# Fitting a minibinder to a flavin reductase-like protein

The binder covered a largely hydrophobic patch of strands, bordered by loops, on a flavin reductase-like domain-containing protein from Pseudomonadota. This 75-residue minibinder lay across the patch with its first and third helices. All structures and binding outcomes here came from computation, not measurement.

Target sequence: MFAMMKELPLSKVYQFIEPGPVVLLTTQVPGTKPNVMTMSWLMMLEFEPPLIACVVAEGNYSFAALQKQHKCVIAVPPANLAKIVTDIGNCTGGDTDKFGSFDLTPLPASQVEAPLIGEAIVNLECRVKDSQMVKAYNLFVLECVKAWETPKLKDAPMLHHHGYGHFSVDGERIHIKSKMR

Starting binder: MKKLSKKHREIEKRLAKHFKRKFLLGNNIDPSEVKNFEDLEKYLKEKDTGFSKRLLKFLKKMVKFRPELKEELFS

This is the structural model for those sequences.
């Protein structure tokens, strides 16, 4: 059984994107099976409200889904899913059942018509807030409107992609008392 | 081609700086060895990864439209 999720305050979303992990982006066009893609081209733009810039190539199935539905989930996988993350990144869009093929657990989201991933450290339910840079750069500005964390995975290391399946994994976590966000 | 707003041009610049830093750190390249756009372009071409190709494409498009960014990314 996958771990139970609890609501993550939106003010804490940046803590999971600022480190620069590779993520999984889910979409679902109504009447179709959900889709998932590996995405590493993203950046936290604003902490409150939490805004995330991401680049989705025009040839990805997810590009058309974002243009049509304006909704998605960003899921941050733990590092032990590196094989799955890589295999998803090597798939072409339009596959019928990526969740079943990669043994991922789709869960219903509360605010968007795209699934959460049960195996993720966090799931960020997002809406497209600004698409004016899509034509120039395939760049969507997303607003996270609801977020979930998996308590069992709270200290799980994240995965960082360097190209061609070369990854680094989070090292030791340390704490120095600070008022900085 | 429509000109991006001031807000969007700032996002463009932030993304360029962010992915430049990610590329350099991810490849153990000392930032002090990359003093200008031509230095960065050399490393991007040398590493020749999916990430480096996407970054080079993004930067060339950005600089073509806004040549002043060639220097601003290294200030």
């Amino acid at each position: 059984m996958f771990a139970m999720m609890k609501e993550l305050p939106l003010s804490k979303v940046y803590q999971f994107i600022e480190p620069g992990p590779v993520v999984l982006l889910t979409t679902q066009v109504p009447g179709t099976k959900p889709n998932v893609m590996t995405m590493s081209w993203l950046m936290m733009l604003e902490f409150e409200p939490p805004l995330i810039a991401c680049v989705v190539a025009e040839g990805n199935y997810s590009f058309a889904a974002l243009q049509k539905q304006h909704k998605c989930v960003i899921a941050v996988p733990p590092a032990n899913l590196a094989k799955i993350v890589t295999d998803i990144g090597n798939c072409t869009g339009g596959d019928t059942d990526k969740f079943g093929s990669f043994d991922l657990t789709p869960l219903p989201a509360s605010q968007v018509e795209a699934p959460l991933i049960g195996e993720a450290i966090v799931n960020l339910e997002c809406r497209v807030k600004d698409s004016q840079m899509v034509k120039a750069y395939n760049l969507f500005v997303l607003e996270c409107v609801k977020a979930w964390e998996t308590p069992k995975l709270k200290d799980a290391p994240m995965l960082h992609h360097h190209g061609y399946g070369h990854f680094s994994v989070d090292g030791e976590r340390i704490h120095i008392k600070s008022k900085m966000r | 081609m429509k000109k991006l707003s001031k807000k969007h041009r700032e996002i463009e610049k932030r993304l360029a700086k962010h992915f430049k830093r990610k590329f350099l750190l991810g490849n153990n390249i000392d930032p002090s060895e990359v003093k200008n756009f031509e230095d960065l372009e050399k490393y991007l071409k040398e590493k020749d990864t999916g990430f480096s190709k996407r970054l080079l494409k993004f930067l060339k498009k950005m600089v073509k439209f806004r040549p002043e960014l060639k220097e601003e990314l290294f200030s």

Each round mutated the parent, meaning the best design so far, and was judged against it.

## Round 1: Positions 12 and 58

The mutations were E to F at position 12 and F to V at position 58. Binder E12 had hydrogen-bonded to target Y137, while F58 lay against target W41 and Y137.

With these changes, engagement was predicted to be severely impaired, and the starting design remained the parent. No reliable pose emerged. Losing a hydrogen bond and shrinking a hydrophobic side chain could each have contributed.

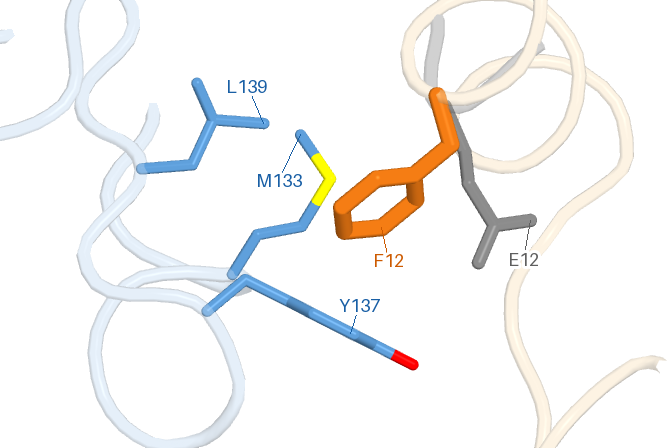
E to F at position 12 near target M133, Y137 and L139, with the old side chain gray, the new one orange and target residues blue. Only one of the repeated predictions is pictured each time, with dashes for its possible hydrogen bonds; the text counts only contacts that most of the models share.

## Round 2: Positions 48 and 61

This round changed D to I at position 48 and K to V at position 61. The backbone of binder D48 had hydrogen-bonded to target Y164. K61 had bonded to the backbone of target A136 and touched Y137.

Modelled binding suffered badly, and the parent stayed. The variant could not be placed with confidence. Valine lacks lysine's reach and polar tip, though the loop mutation may also have mattered.

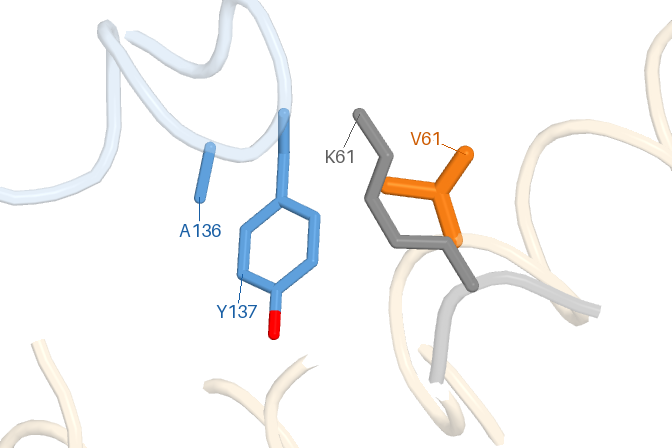
K to V at position 61 beside target A136 and Y137.

## Round 3: Positions 15 and 51

Next came L to F at position 15 and F to E at position 51. Binder L15 had rested on target M43, A53 and L139, and F51 on target W41.

The predicted outcome was an improvement, and both mutations were carried forward. F15 kept leucine's partners and added target W41 and V55, while E51 hydrogen-bonded to W41. The larger ring probably filled the hydrophobic patch better, although neither mutation was tested alone.

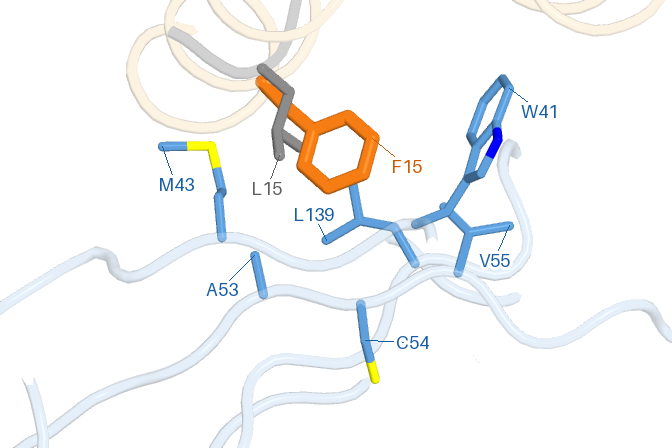
L to F at position 15 among target W41, M43, A53, V55 and L139.

## Round 4: Positions 51 and 61

The mutations were E to A at position 51 and K to Y at position 61, replacing the binder's hydrogen-bonding partners for target W41 and the A136 backbone.

Toward the target, the variant was predicted to be about as strong as the parent, which was retained. A51 made no lasting contact, and Y61 leaned on target Y137. Either the two bonds were worth little or the new ring contact offset their loss.

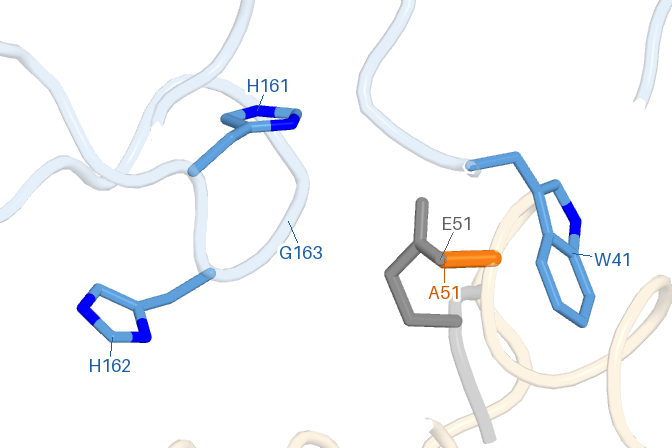
E to A at position 51 near target W41, H161 and H162.

## Round 5: Positions 12, 14 and 18

Helix 1 received E to D at position 12, R to D at position 14 and H to Q at position 18. Binder E12 had bonded to target Y137, R14 to the backbone of target L45, and H18 had touched target M43.

These mutations were expected to impair engagement greatly and were dropped. No trustworthy pose was found. Aspartate may have been too short at position 12, and at position 14 it brought negative charge near target E46.

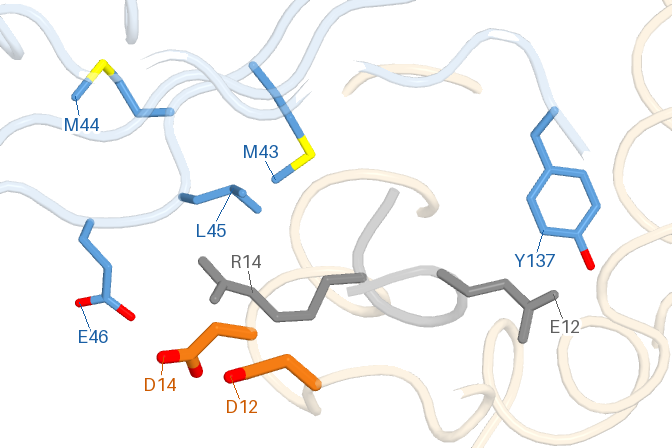
E to D at position 12 and R to D at position 14, laid onto the parent's pose near target L45, E46 and Y137.

## Round 6: Positions 12 and 54

This round made E to N at position 12 and R to Q at position 54. Binder E12 had hydrogen-bonded to target Y137, whereas R54 only grazed target W41.

Predicted binding fell sharply, so the parent stood. The complex was too uncertain to read. A third replacement of E12 faring poorly suggested that glutamate's length and charge mattered, though each came with other mutations.

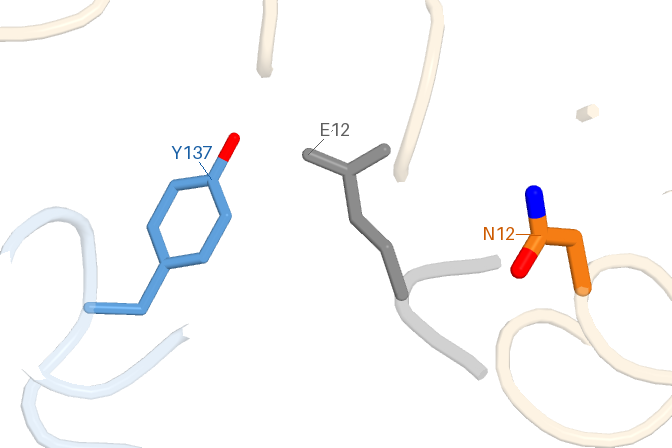
E to N at position 12, laid onto the parent's pose beside target Y137.

## Round 7: Positions 8, 15 and 61

The mutations were H to T at position 8, F to L at position 15 and K to F at position 61. Binder H8 had bonded to target D130 and touched Q132 and M133. F15 had covered the hydrophobic patch, and K61 had bonded to the target's A136 backbone.

The computed outcome was a large loss, and nothing was kept. No dependable pose resulted. Leucine had supported a pose in the starting design and a ring had been tolerated at position 61, casting suspicion on position 8 or the combination.

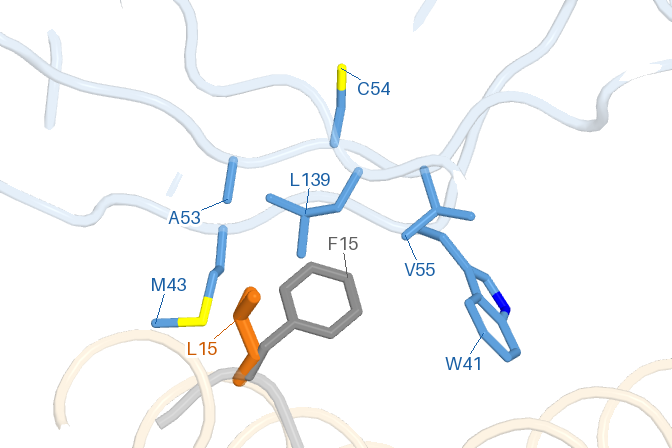
F to L at position 15 among target W41, M43, A53, V55 and L139.

## Round 8: Positions 15 and 51

Here the changes were F to Q at position 15 and E to K at position 51. Both binder residues had contacted target W41, with F15 also reaching M43, A53, V55 and L139.

The variant was predicted to be a far weaker binder and was set aside. Its placement was unresolved. Burying a polar amide among hydrophobic groups was probably costly, and the charge reversal may have added to that.

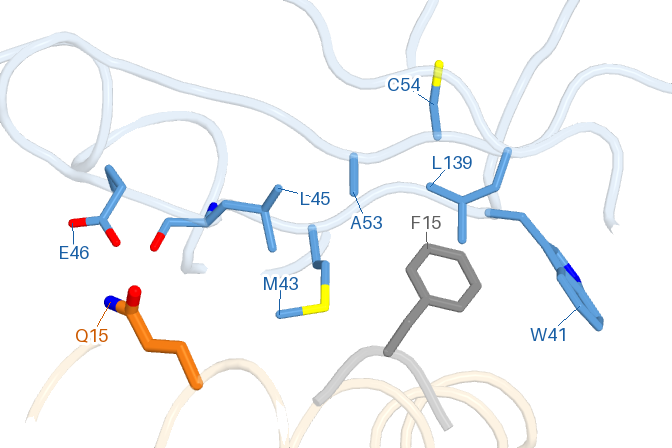
F to Q at position 15, laid onto the parent's pose near target W41, M43, A53 and L139.

## Round 9: Positions 8 and 14

This round introduced H to E at position 8 and R to F at position 14. Binder H8 had hydrogen-bonded to target D130, and R14 to the target's L45 backbone.

Engagement was expected to be much impaired, leaving the parent in place. No convincing pose appeared. Glutamate beside the negatively charged D130 was a plausible source of repulsion.

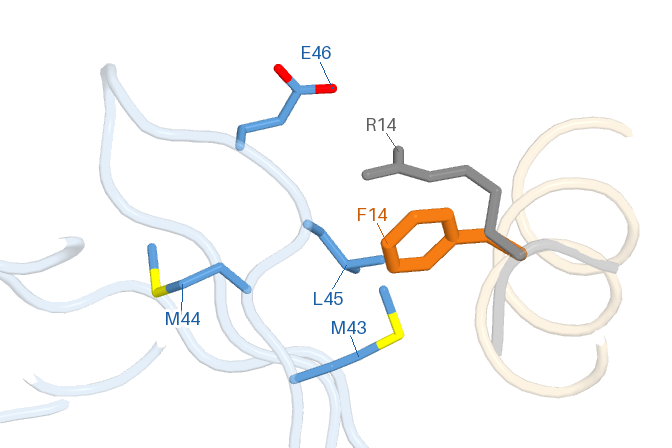
R to F at position 14, laid onto the parent's pose near target M43, L45 and E46.

## Round 10: Positions 49 and 58

The mutations were T to L at position 49 and F to Q at position 58. Binder T49 had touched target Y164, and F58 target W41, V55 and Y137.

Modelled binding suffered, and the pair was discarded. L49 left Y164, and binder G50 lost its backbone bond to that residue. Q58 kept W41 and bonded to the Y137 backbone but lost V55. The new bond apparently could not repay these losses.

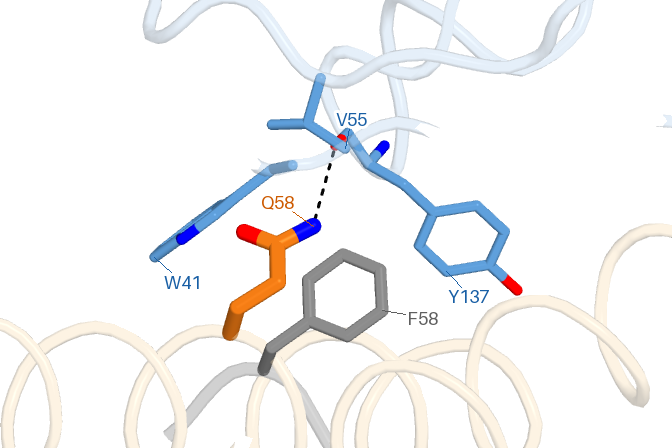
F to Q at position 58 near target W41, V55 and Y137.

## Round 11: Positions 14 and 58

Next were R to S at position 14 and F to Y at position 58. Binder R14 had held target L45, while F58 lay on target W41, V55 and Y137.

The predicted outcome was essentially no change, and the parent remained. S14 merely brushed target M43. Y58 preserved the ring's contacts and added a bond to the Y137 backbone. Arginine therefore seemed dispensable, unless that bond compensated.

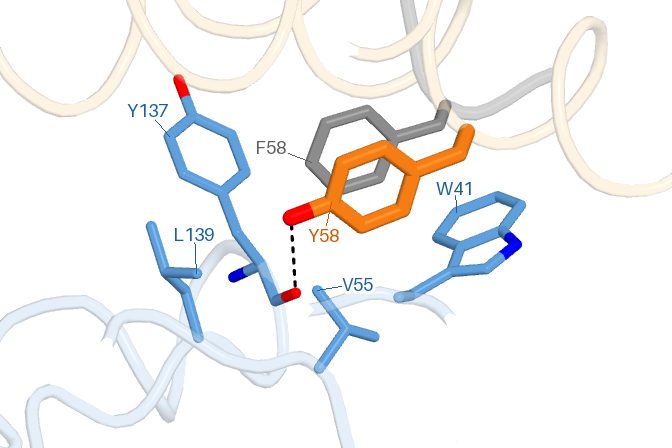
F to Y at position 58 near target W41, V55, Y137 and L139.

## Round 12: Positions 15, 18 and 49

This round combined F to Y at position 15, H to Y at position 18 and T to I at position 49. Binder F15 had occupied the hydrophobic patch, H18 had touched target M43, and T49 target Y164.

The variant was computed to be a much weaker binder and was not kept. Y15 bonded to the backbone of target W41, A53 and C54, and Y18 to that of target S40 and L42. However, I49 and binder G50 both lost Y164. That loss, or the cost of burying hydroxyls, may have outweighed the extra bonds.

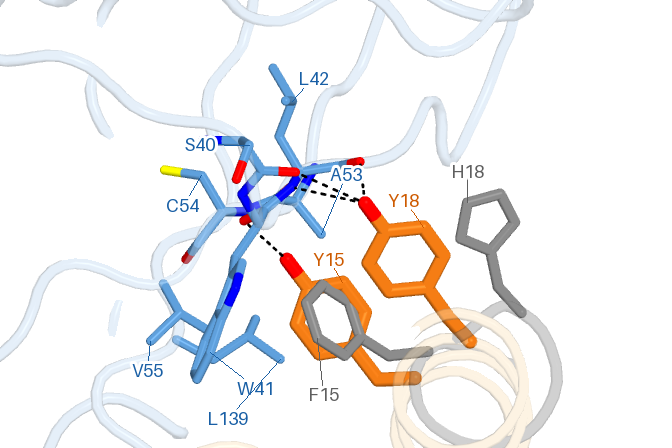
F to Y at position 15 and H to Y at position 18 near target S40, W41, L42, A53 and C54.

## Round 13: Positions 4 and 58

The mutations were L to F at position 4 and F to M at position 58. Binder L4 had touched target M133, and F58 target W41, V55 and Y137.

Engagement was predicted to be enhanced, and this variant became the parent. F4 reached both M133 and Y137, M58 kept all three partners, and binder K61 regained contact with Y137. Fuller packing around that tyrosine may have helped, with the credit belonging to the pair.

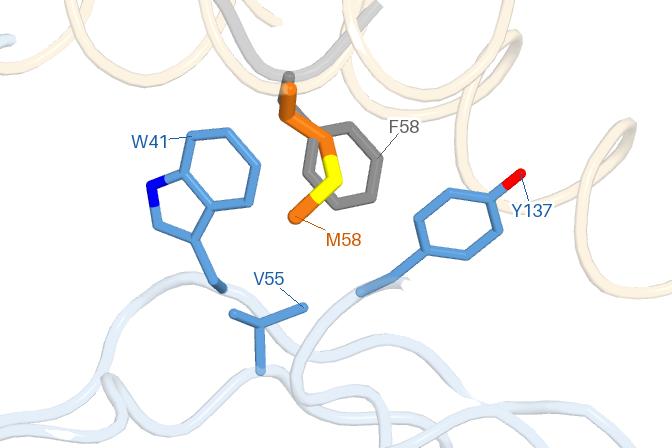
F to M at position 58 near target W41, V55 and Y137.

## Round 14: Positions 18 and 22

This round changed H to V at position 18 and K to N at position 22. Binder H18 had rested on target M43, and K22 had skimmed target G20 and S40.

Predicted binding suffered heavily, so the parent was retained. V18 still touched M43, while N22 had no regular partner. These small contact changes did not explain so large a loss.

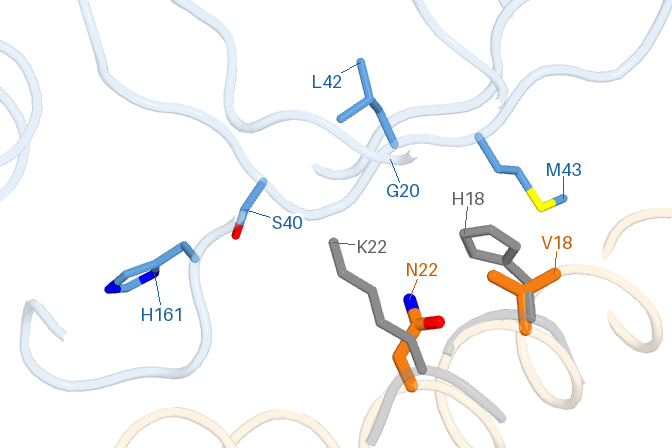
H to V at position 18 and K to N at position 22 near target G20, S40 and M43.

## Round 15: Positions 22, 49 and 54

The changes were K to N at position 22, T to Y at position 49 and R to I at position 54. Binder K22 had lightly touched target G20 and S40, T49 had met target Y164, and R54 target W41.

The modelled outcome was a large loss, and the variant was dropped. Y49 and I54 kept their partners, but N22 found none and binder M58 lost target W41 and V55. Helix 3 may have been less well seated, though N22 was also shared with the preceding loss.

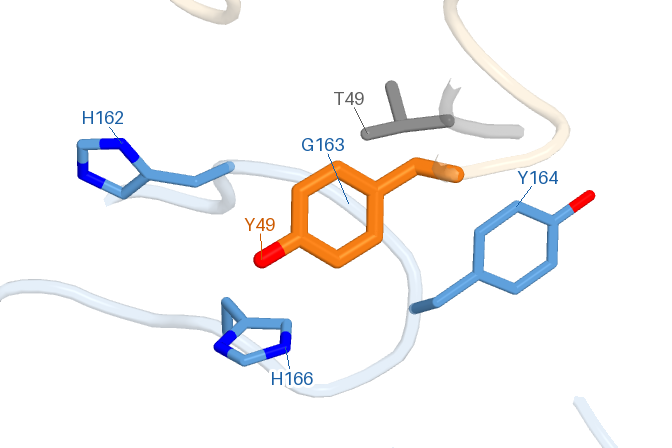
T to Y at position 49 near target H162, G163 and Y164.

## Round 16: Positions 19, 65 and 66

The mutations were F to L at position 19, F to Y at position 65 and R to S at position 66. Binder F19 had touched target W41 and L42, and F65 target Y137. R66 had no consistent partner.

The variant was predicted to be the stronger binder, and all three mutations were kept. L19 retained W41, Y65 touched target A136 and Y137, and S66 grazed Y137. Binder F15 gained target L42 and C54, perhaps because its smaller neighbor let it settle deeper.

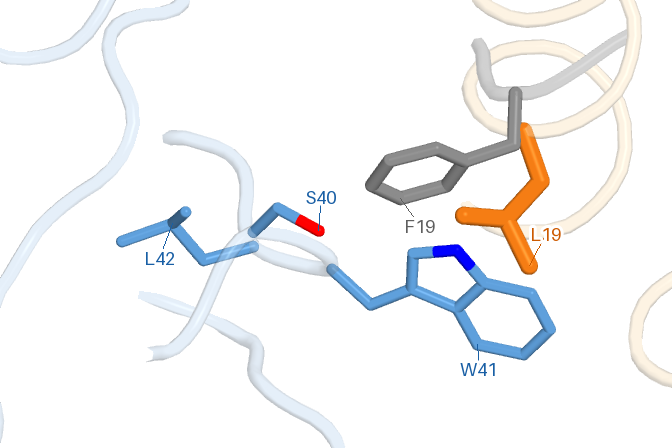
F to L at position 19 near target S40, W41 and L42.

## What the target wants from a binder

The best design came from round 16. It had a confidently modelled interface and was predicted to bind far better than the start.

Final binder: MKKFSKKHREIEKRFAKHLKRKFLLGNNIDPSEVKNFEDLEKYLKEKDTGESKRLLKMLKKMVKYSPELKEELFS

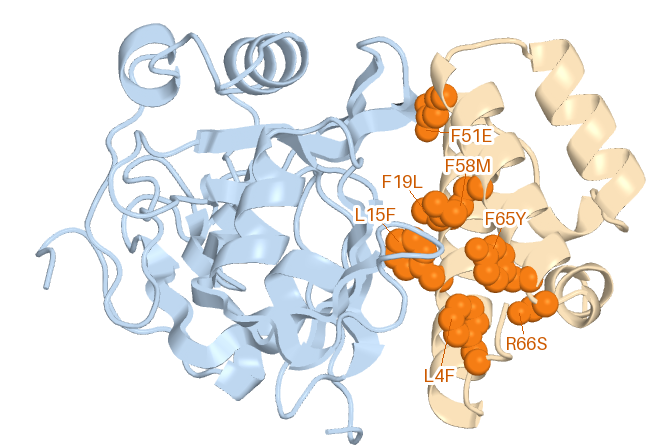
The final complex, with the target pale blue, the binder pale orange and side chains that differ from the start as orange spheres.

Because mutations always came in groups, single-position preferences remain inferences. The predictions favored a hydrophobic core: binder F15 on the strands around target M43, A53, V55 and L139, with binder L19, L55 and M58 against target W41. Position 58 accommodated phenylalanine, tyrosine or methionine. They also favored surrounding target Y137 with sizeable side chains, including binder F4, M58 and Y65.

At the rim, the predictions favored keeping binder E12 bonded to target Y137, H8 and K7 beside target D130, and T49 and G50 against target Y164. Binder H18 and K22, which ended up bonded to the target's backbone, also seemed worth preserving. Positions 14, 51 and 61 tolerated some replacements.

The predictions disfavored polar groups at position 15, valine or glutamine at position 58, bulkier residues at position 49 and negative charge near the target's acidic residues. Extra hydrogen bonds alone did not secure better predicted binding.